Biochemist: An arginine on one helix of our target, a bacterial RelE/StbE family toxin, lies between a glutamate and a phenylalanine of the starting nanobody. I number both chains sequentially, without an antibody scheme.

The target: MIKSFADSETEKIWKGYKSSKLPPEIHKRAFAKLLIINSAEKEDDLRIPPGNKFEHLLGDLKDYYSIRINNQWRIQFKFLNNEAYEVQIVDYH

The starting binder: QVQLVESGGGLVQPGGSLRLSCVDSRSSFEYSIHNWYRQAPGKERELVAALEPFDFTDYADSVKGRFTISRDNAKNTVYLQMRDLKPEDTAVYYCNLLDLVGRGENPWGQGTQVTVSS

Folding the sequences together gives this model.
Amino acid sequence: MIKSFADSETEKIWKGYKSSKLPPEIHKRAFAKLLIINSAEKEDDLRIPPGNKFEHLLGDLKDYYSIRINNQWRIQFKFLNNEAYEVQIVDYH
Amino acid sequence: QVQLVESGGGLVQPGGSLRLSCVDSRSSFEYSIHNWYRQAPGKERELVAALEPFDFTDYADSVKGRFTISRDNAKNTVYLQMRDLKPEDTAVYYCNLLDLVGRGENPWGQGTQVTVSS
Repeated sequence: MIKSFADSETEKIWKGYKSSKLPPEIHKRAFAKLLIINSAEKEDDLRIPPGNKFEHLLGDLKDYYSIRINNQWRIQFKFLNNEAYEVQIVDYH
Repeated sequence: QVQLVESGGGLVQPGGSLRLSCVDSRSSFEYSIHNWYRQAPGKERELVAALEPFDFTDYADSVKGRFTISRDNAKNTVYLQMRDLKPEDTAVYYCNLLDLVGRGENPWGQGTQVTVSS
């Protein structure tokens, strides 16, 4: 389950509000991916579907994971004890 | 108990087409990931196609351009349209879903056999 967000724009998407800072064309897919994160009970659940490109991040973000929204956008989060924290939609350009 | 029922399999020649159906009566049908898997004899079950909420799709590389997943929400049915079938597509095909809103088991159905041979 999602327990916290790292920014207000991601939280707006989760709550069903529009974001003026995030492209409107990603809102539906971002919400679908947030549903996947919220429903996950273990890391392997995040590998389905494979288009998630689920990965463990490196460097300063080594405590974080990501899944893909599209070629440009990802959702970054911590995943600990079957819960998601600091969930954030990020520009991977 | 929830039962997914696959149908539409059969024997077909290489280059042929089949459309598989999967009926799912769950109330959260629209907010689920619907998957088609296949399992050939002696091999592991592999994901073939996935349909996300809002009709976003994901396909295994081996079937891209040949298979199309879709759904009809009014009929609670997910389809796998298979074209340009090859002998390596021979397998039992299973549908499965992940309910993203509700909780519960997602059991495997009996599957439907697809056999591609000349």

Structural biologist: That arginine is R29. All the structures and outcomes here are predictions, with no experiment behind them.

Biochemist: What happens with F54L, T57R and D58V together in the binder's CDR2?

Structural biologist: F54 rests on the target's K28, F31 and A32, and T57 grazes R29. D58 lies against P49 and P50 and hydrogen-bonds to the G51 backbone. The calculation strongly disfavors this variant against the reference, our best design so far. No reliable pose emerges, and the blame cannot be divided.

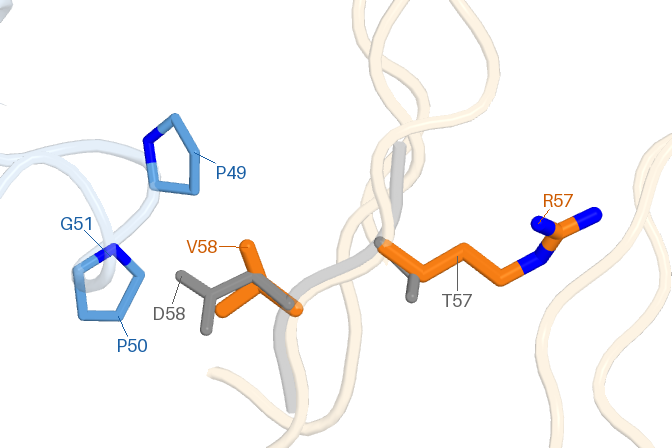
D58V and T57R, laid onto the earlier pose near target P49, P50 and G51, with old side chains gray, new ones orange and target residues blue. The close-ups each come from a single predicted structure, whose polar contacts are dashed; the text goes by what most predictions agree on, which may be fewer bonds.

Biochemist: And F56S?

Structural biologist: F56 covers the target's K28 and R29. The calculation has no real preference here. Serine hydrogen-bonds to R29, while the binder's E52 loses its salt bridge to that arginine. The new polar contact may offset the losses.

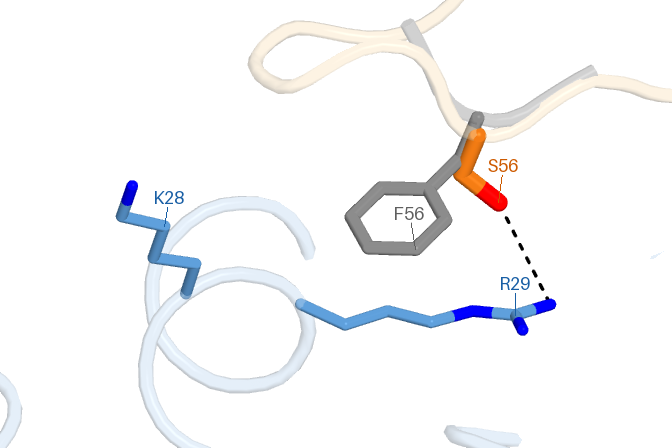
F56S beside target K28 and R29.

Biochemist: How about E52I, F54L and L100A?

Structural biologist: E52 forms salt bridges with the target's R29 and K33 and touches P49. F54 sits on the K28 patch, and L100, in CDR3, meets L35 and I36. The trio is heavily disfavored, with no dependable pose. Removing a charge partner while shrinking hydrophobic side chains could explain it.

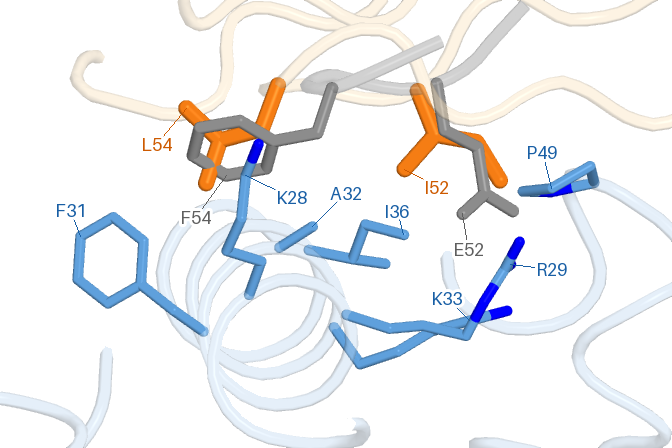
E52I and F54L among target K28, R29, F31, A32 and K33.

Biochemist: What does F54Y do?

Structural biologist: It adds a hydroxyl to the ring lying over the target's K28, F31 and A32. The variant comes out level with the reference. Tyrosine keeps only the K28 contact, so the others seem dispensable here.

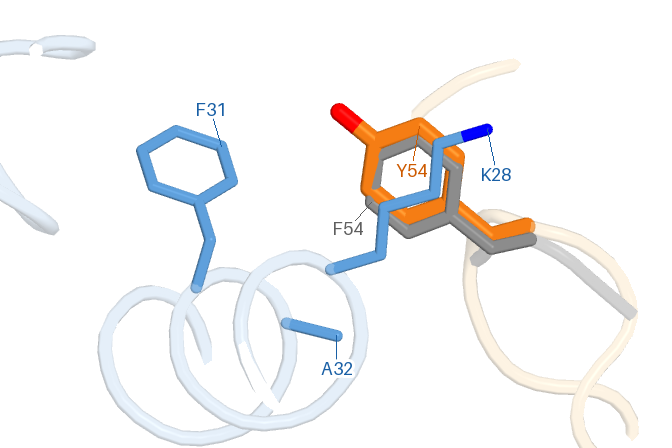
F54Y with target K28, F31 and A32.

Biochemist: Suppose we combine F56Y, D58T and L100I.

Structural biologist: F56 leans on the target's K28 and R29, D58 on P49 through G51, and L100 on L35 and I36. This set is strongly disfavored by the calculation and has no trustworthy placement. Threonine and isoleucine branch close to the backbone and might fit poorly, but no edit is isolated.

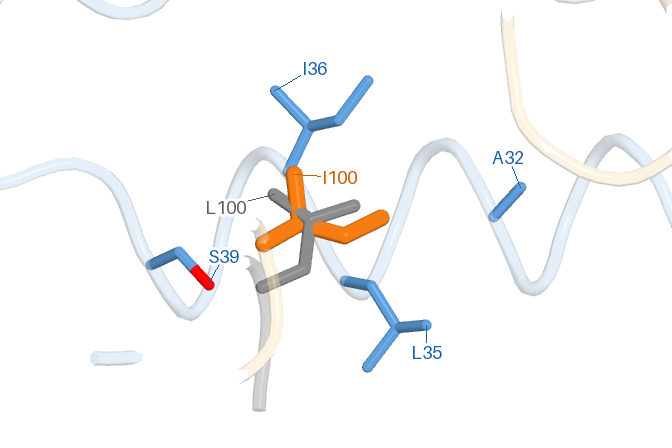
L100I near target A32, L35, I36 and S39.

Biochemist: And Y31F with E52D and R103G?

Structural biologist: The binder's Y31, in CDR1, touches the target's L35, E52 pairs with R29 and K33, and R103 has no lasting partner. The calculation disfavors them by a wide margin, leaving the pose uncertain. Aspartate may be too short for those salt bridges, though the other edits could contribute.

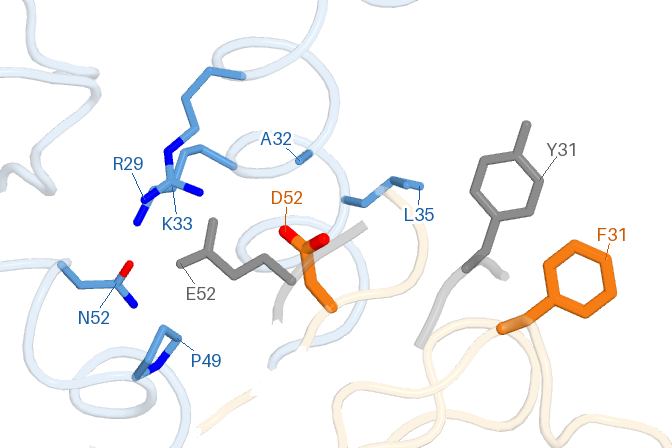
E52D and Y31F near target R29, K33, L35 and P49.

Biochemist: What about N35G?

Structural biologist: The binder's N35 only brushes the target's I48. The edit is disfavored. Glycine makes no stable contact, and the pose shifts. The binder's L47, E52 and L100 lose contacts with P50, P49 and L35, respectively. P53 reaches L35 and R103 reaches the target's E41, but the binder's E105 also nears E41, an unfavorable pairing of like charges. The asparagine may help set the orientation.

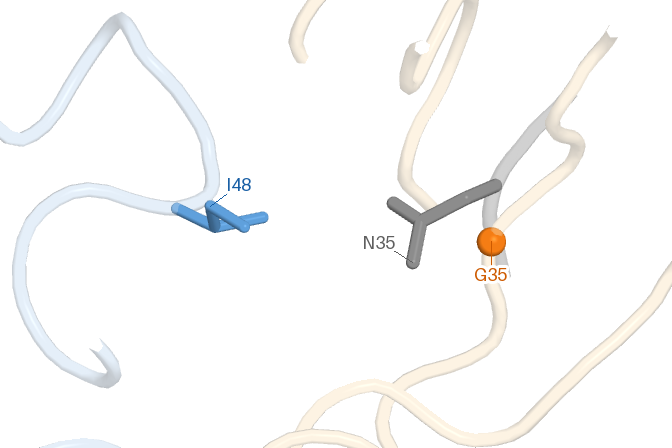
N35G beside target I48.

Biochemist: And D99G, in CDR3?

Structural biologist: D99 has no consistent contact with the target. The variant is neither favored nor disfavored. Glycine skims the target's S39, E41 and D45. The binder's L47 trades P50 for I48, E52 trades P49 for I36, and P53 replaces L100 on L35. These exchanges apparently cancel.

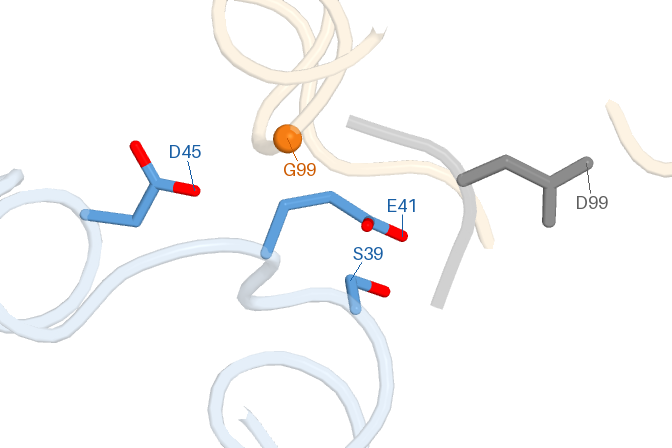
D99G near target S39, E41 and D45, with the old binder laid onto the new pose.

Biochemist: How do N35Y, L100Y and R103T fare?

Structural biologist: N35 grazes the target's I48, L100 nestles against L35 and I36, and R103 is unengaged. The calculation disfavors the combination. Y35 settles on I48 and the binder's L98 gains S39, but Y100 only skirts L35, N38 and S39, T103 hardly meets E41, and E52 loses P49. Looser packing at position 100 is one possible cause.

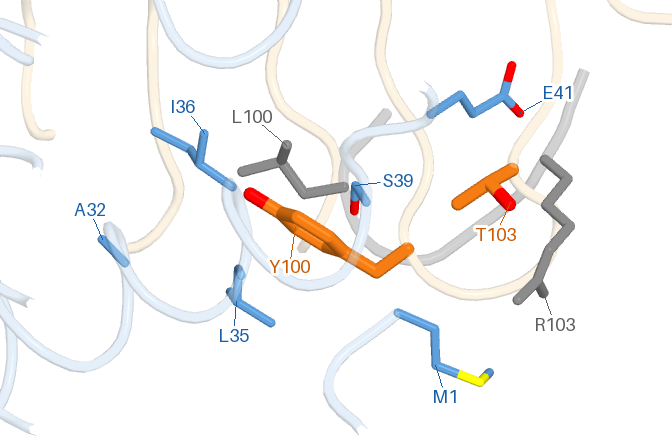
L100Y and R103T near target L35, I36, S39 and E41.

Biochemist: What about D58I alone?

Structural biologist: D58 lies along the target's P49 and P50, hydrogen-bonded to the G51 backbone. Its replacement is sharply disfavored, with no credible pose. Isoleucine cannot make that bond. Valine and threonine, both in strongly disfavored variants, share its branching, so shape may matter too.

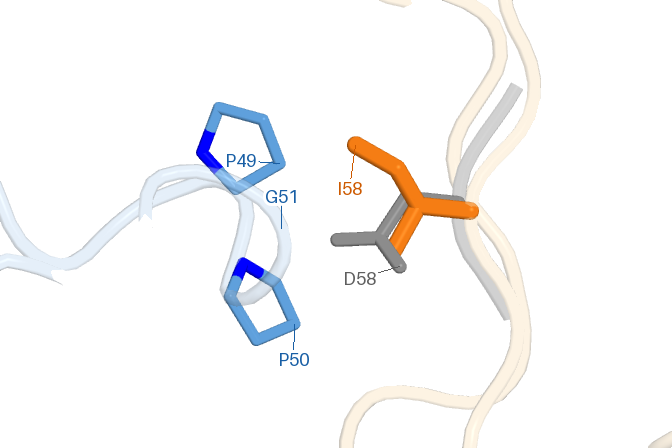
D58I beside target P49, P50 and G51.

Biochemist: And F56L?

Structural biologist: That replaces the ring over the target's K28 and R29. It is disfavored by the calculation, and the placement becomes unreliable. Since serine is tolerated, size alone is no explanation. Leucine perhaps offers neither a flat face nor a hydrogen bond to the arginine.

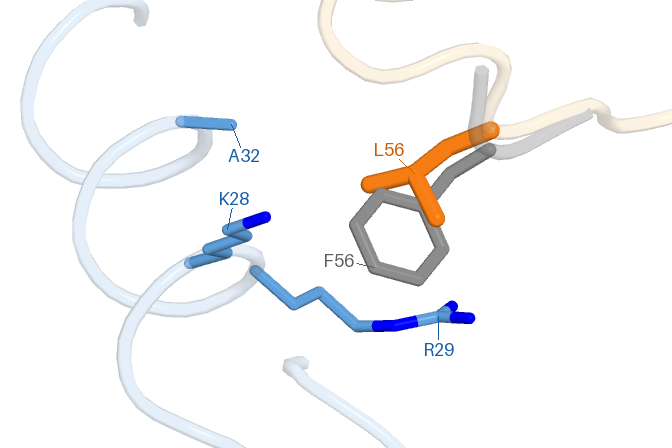
F56L near target K28, R29 and A32.

Biochemist: What does G102P do?

Structural biologist: G102, in CDR3, has no regular contact with the target. The calculation strongly favors this edit, and the variant becomes the reference. Proline makes no lasting contact either, but neighboring R103 now hydrogen-bonds to the target's S39 and lies against E41, while the binder's Y31 gains the target's F31. Proline restricts the backbone, so it may hold the loop in a suitable shape.

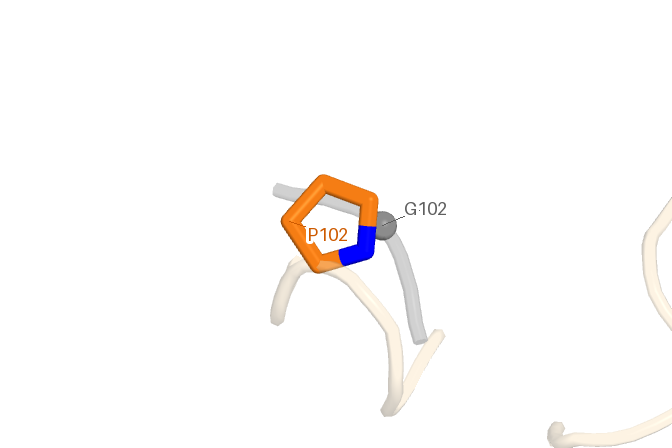
G102P, with no target residue close enough to draw.

Biochemist: And F56L on this new reference?

Structural biologist: F56 still covers the target's K28 and R29. Again, leucine is disfavored. It retains only R29, and although the binder's P53 gains L35, E52 loses its R29 salt bridge and F54 loses A32. Serine also costs that bridge, but leucine has no hydrogen bond to offer in return, which may be the difference.

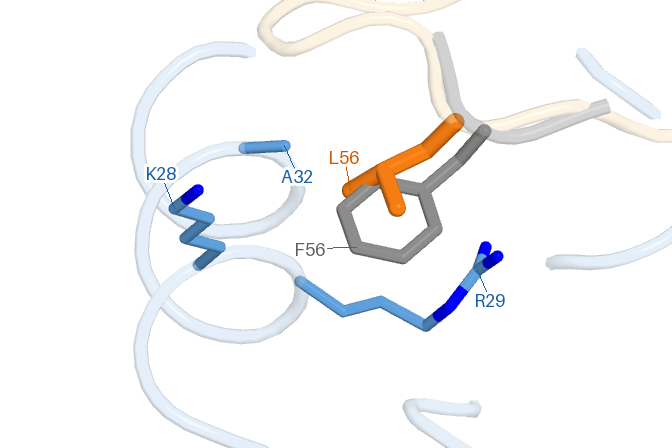
F56L in the G102P design, near target K28, R29 and A32.

Biochemist: How about L98I?

Structural biologist: L98, in CDR3, has no steady partner on the target. This edit is favored and carried forward. Isoleucine lightly touches the target's I48, and the binder's T57 gains a backbone hydrogen bond to R29. The altered shape may adjust how the binder sits.

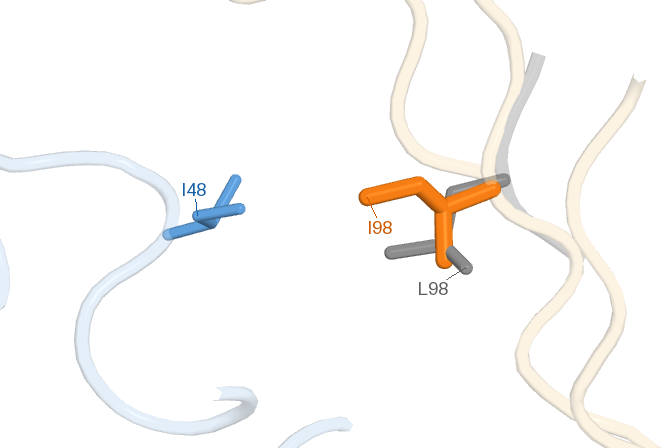
L98I beside target I48.

Biochemist: What about F29I, S32A and H34R in the binder's CDR1?

Structural biologist: None of the old residues holds a contact with the target. The calculation favors the group, which joins the reference. The new residues make no persistent contacts either, and F54 loses the target's A32. The contacts don't explain the gain, and no single edit can take credit.

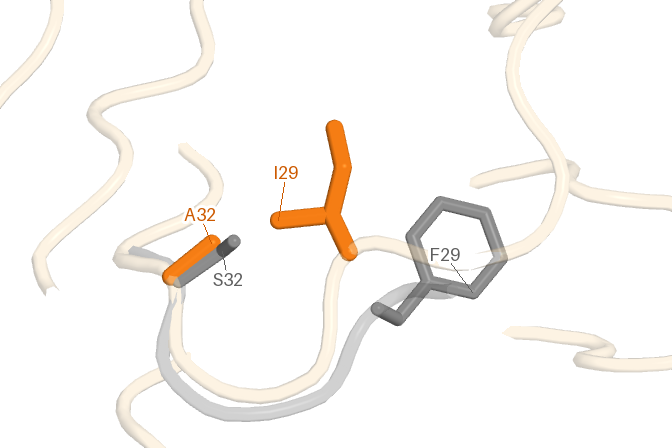
F29I and S32A, with no target residue close enough to draw.

Biochemist: And P53F?

Structural biologist: P53, in CDR2, sits against the target's A32 and L35. Phenylalanine is strongly disfavored. It touches the target's F31 and A32, but the binder's F54 loses F31, A50 loses P49, and T57 loses its bond to R29. The larger ring probably displaces its neighbors, and the loop may miss proline's rigidity.

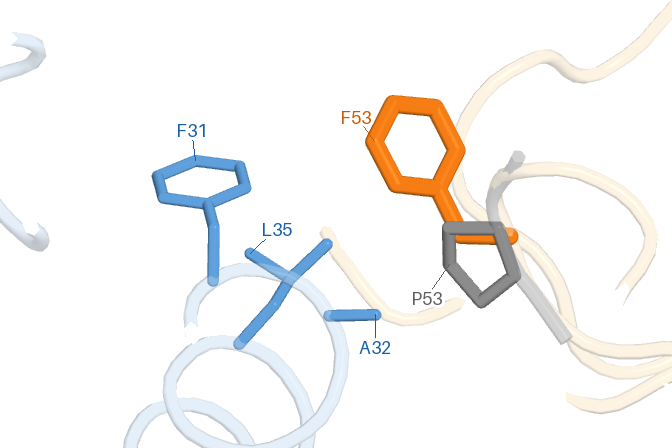
P53F against target F31, A32 and L35.

Biochemist: What about Y31F by itself?

Structural biologist: The binder's Y31 rests on the target's F31 and L35. The calculation sees little difference, so the reference stays. Phenylalanine keeps both contacts, suggesting that the hydroxyl adds little.

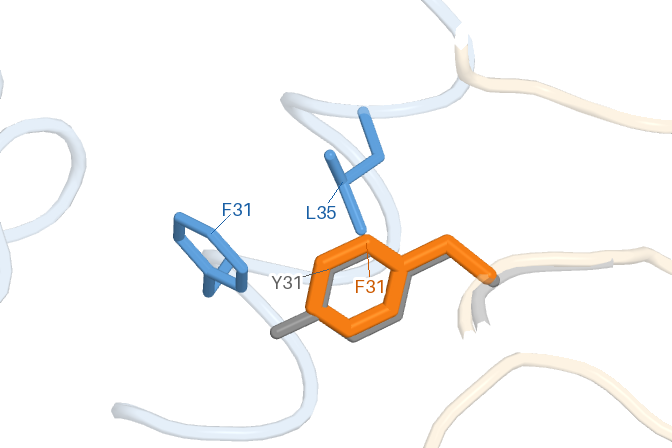
Binder Y31F against target F31 and L35.

Biochemist: Which design is best overall?

Structural biologist: The one carrying G102P, L98I, F29I, S32A and H34R. It is strongly favored over the start, with a confidently predicted interface in which the binder's R103 also forms a salt bridge with the target's D45.

Its sequence: QVQLVESGGGLVQPGGSLRLSCVDSRSSIEYAIRNWYRQAPGKERELVAALEPFDFTDYADSVKGRFTISRDNAKNTVYLQMRDLKPEDTAVYYCNLIDLVPRGENPWGQGTQVTVSS

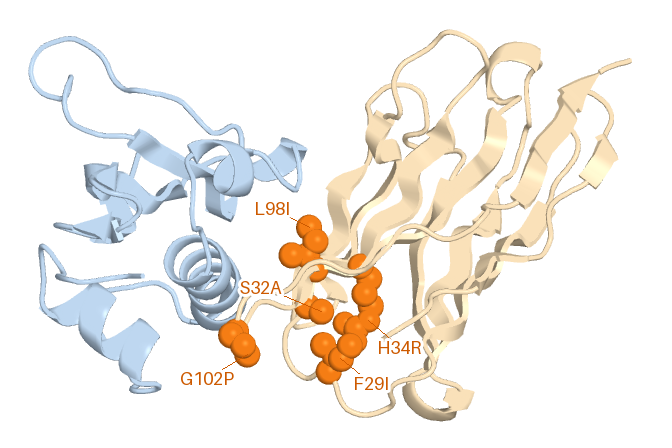
The final complex, with the target pale blue, the binder pale orange and side chains that differ from the start as orange spheres.

Biochemist: So what does this target want from a binder?

Structural biologist: The predictions favor nonpolar cover for its helical F31, A32, L35 and I36, supplied by an aromatic ring at binder position 31, I33, a compact P53 and L100. Position 54 takes phenylalanine or tyrosine against K28, and 56 takes phenylalanine or serine beside R29. The binder's I33, L47 and A50 cover the target's P49 and P50.

The favored designs keep E52 facing R29 and K33, though no variant changes it alone, and D58 at the G51 backbone. In CDR3, the predictions favor isoleucine at 98 and proline at 102, with R103 reaching S39 and D45. They argue against isoleucine at 58, phenylalanine at 53, leucine at 56 and glycine at 35. Here the gains come from residues that hardly touch the target, probably by positioning those that do.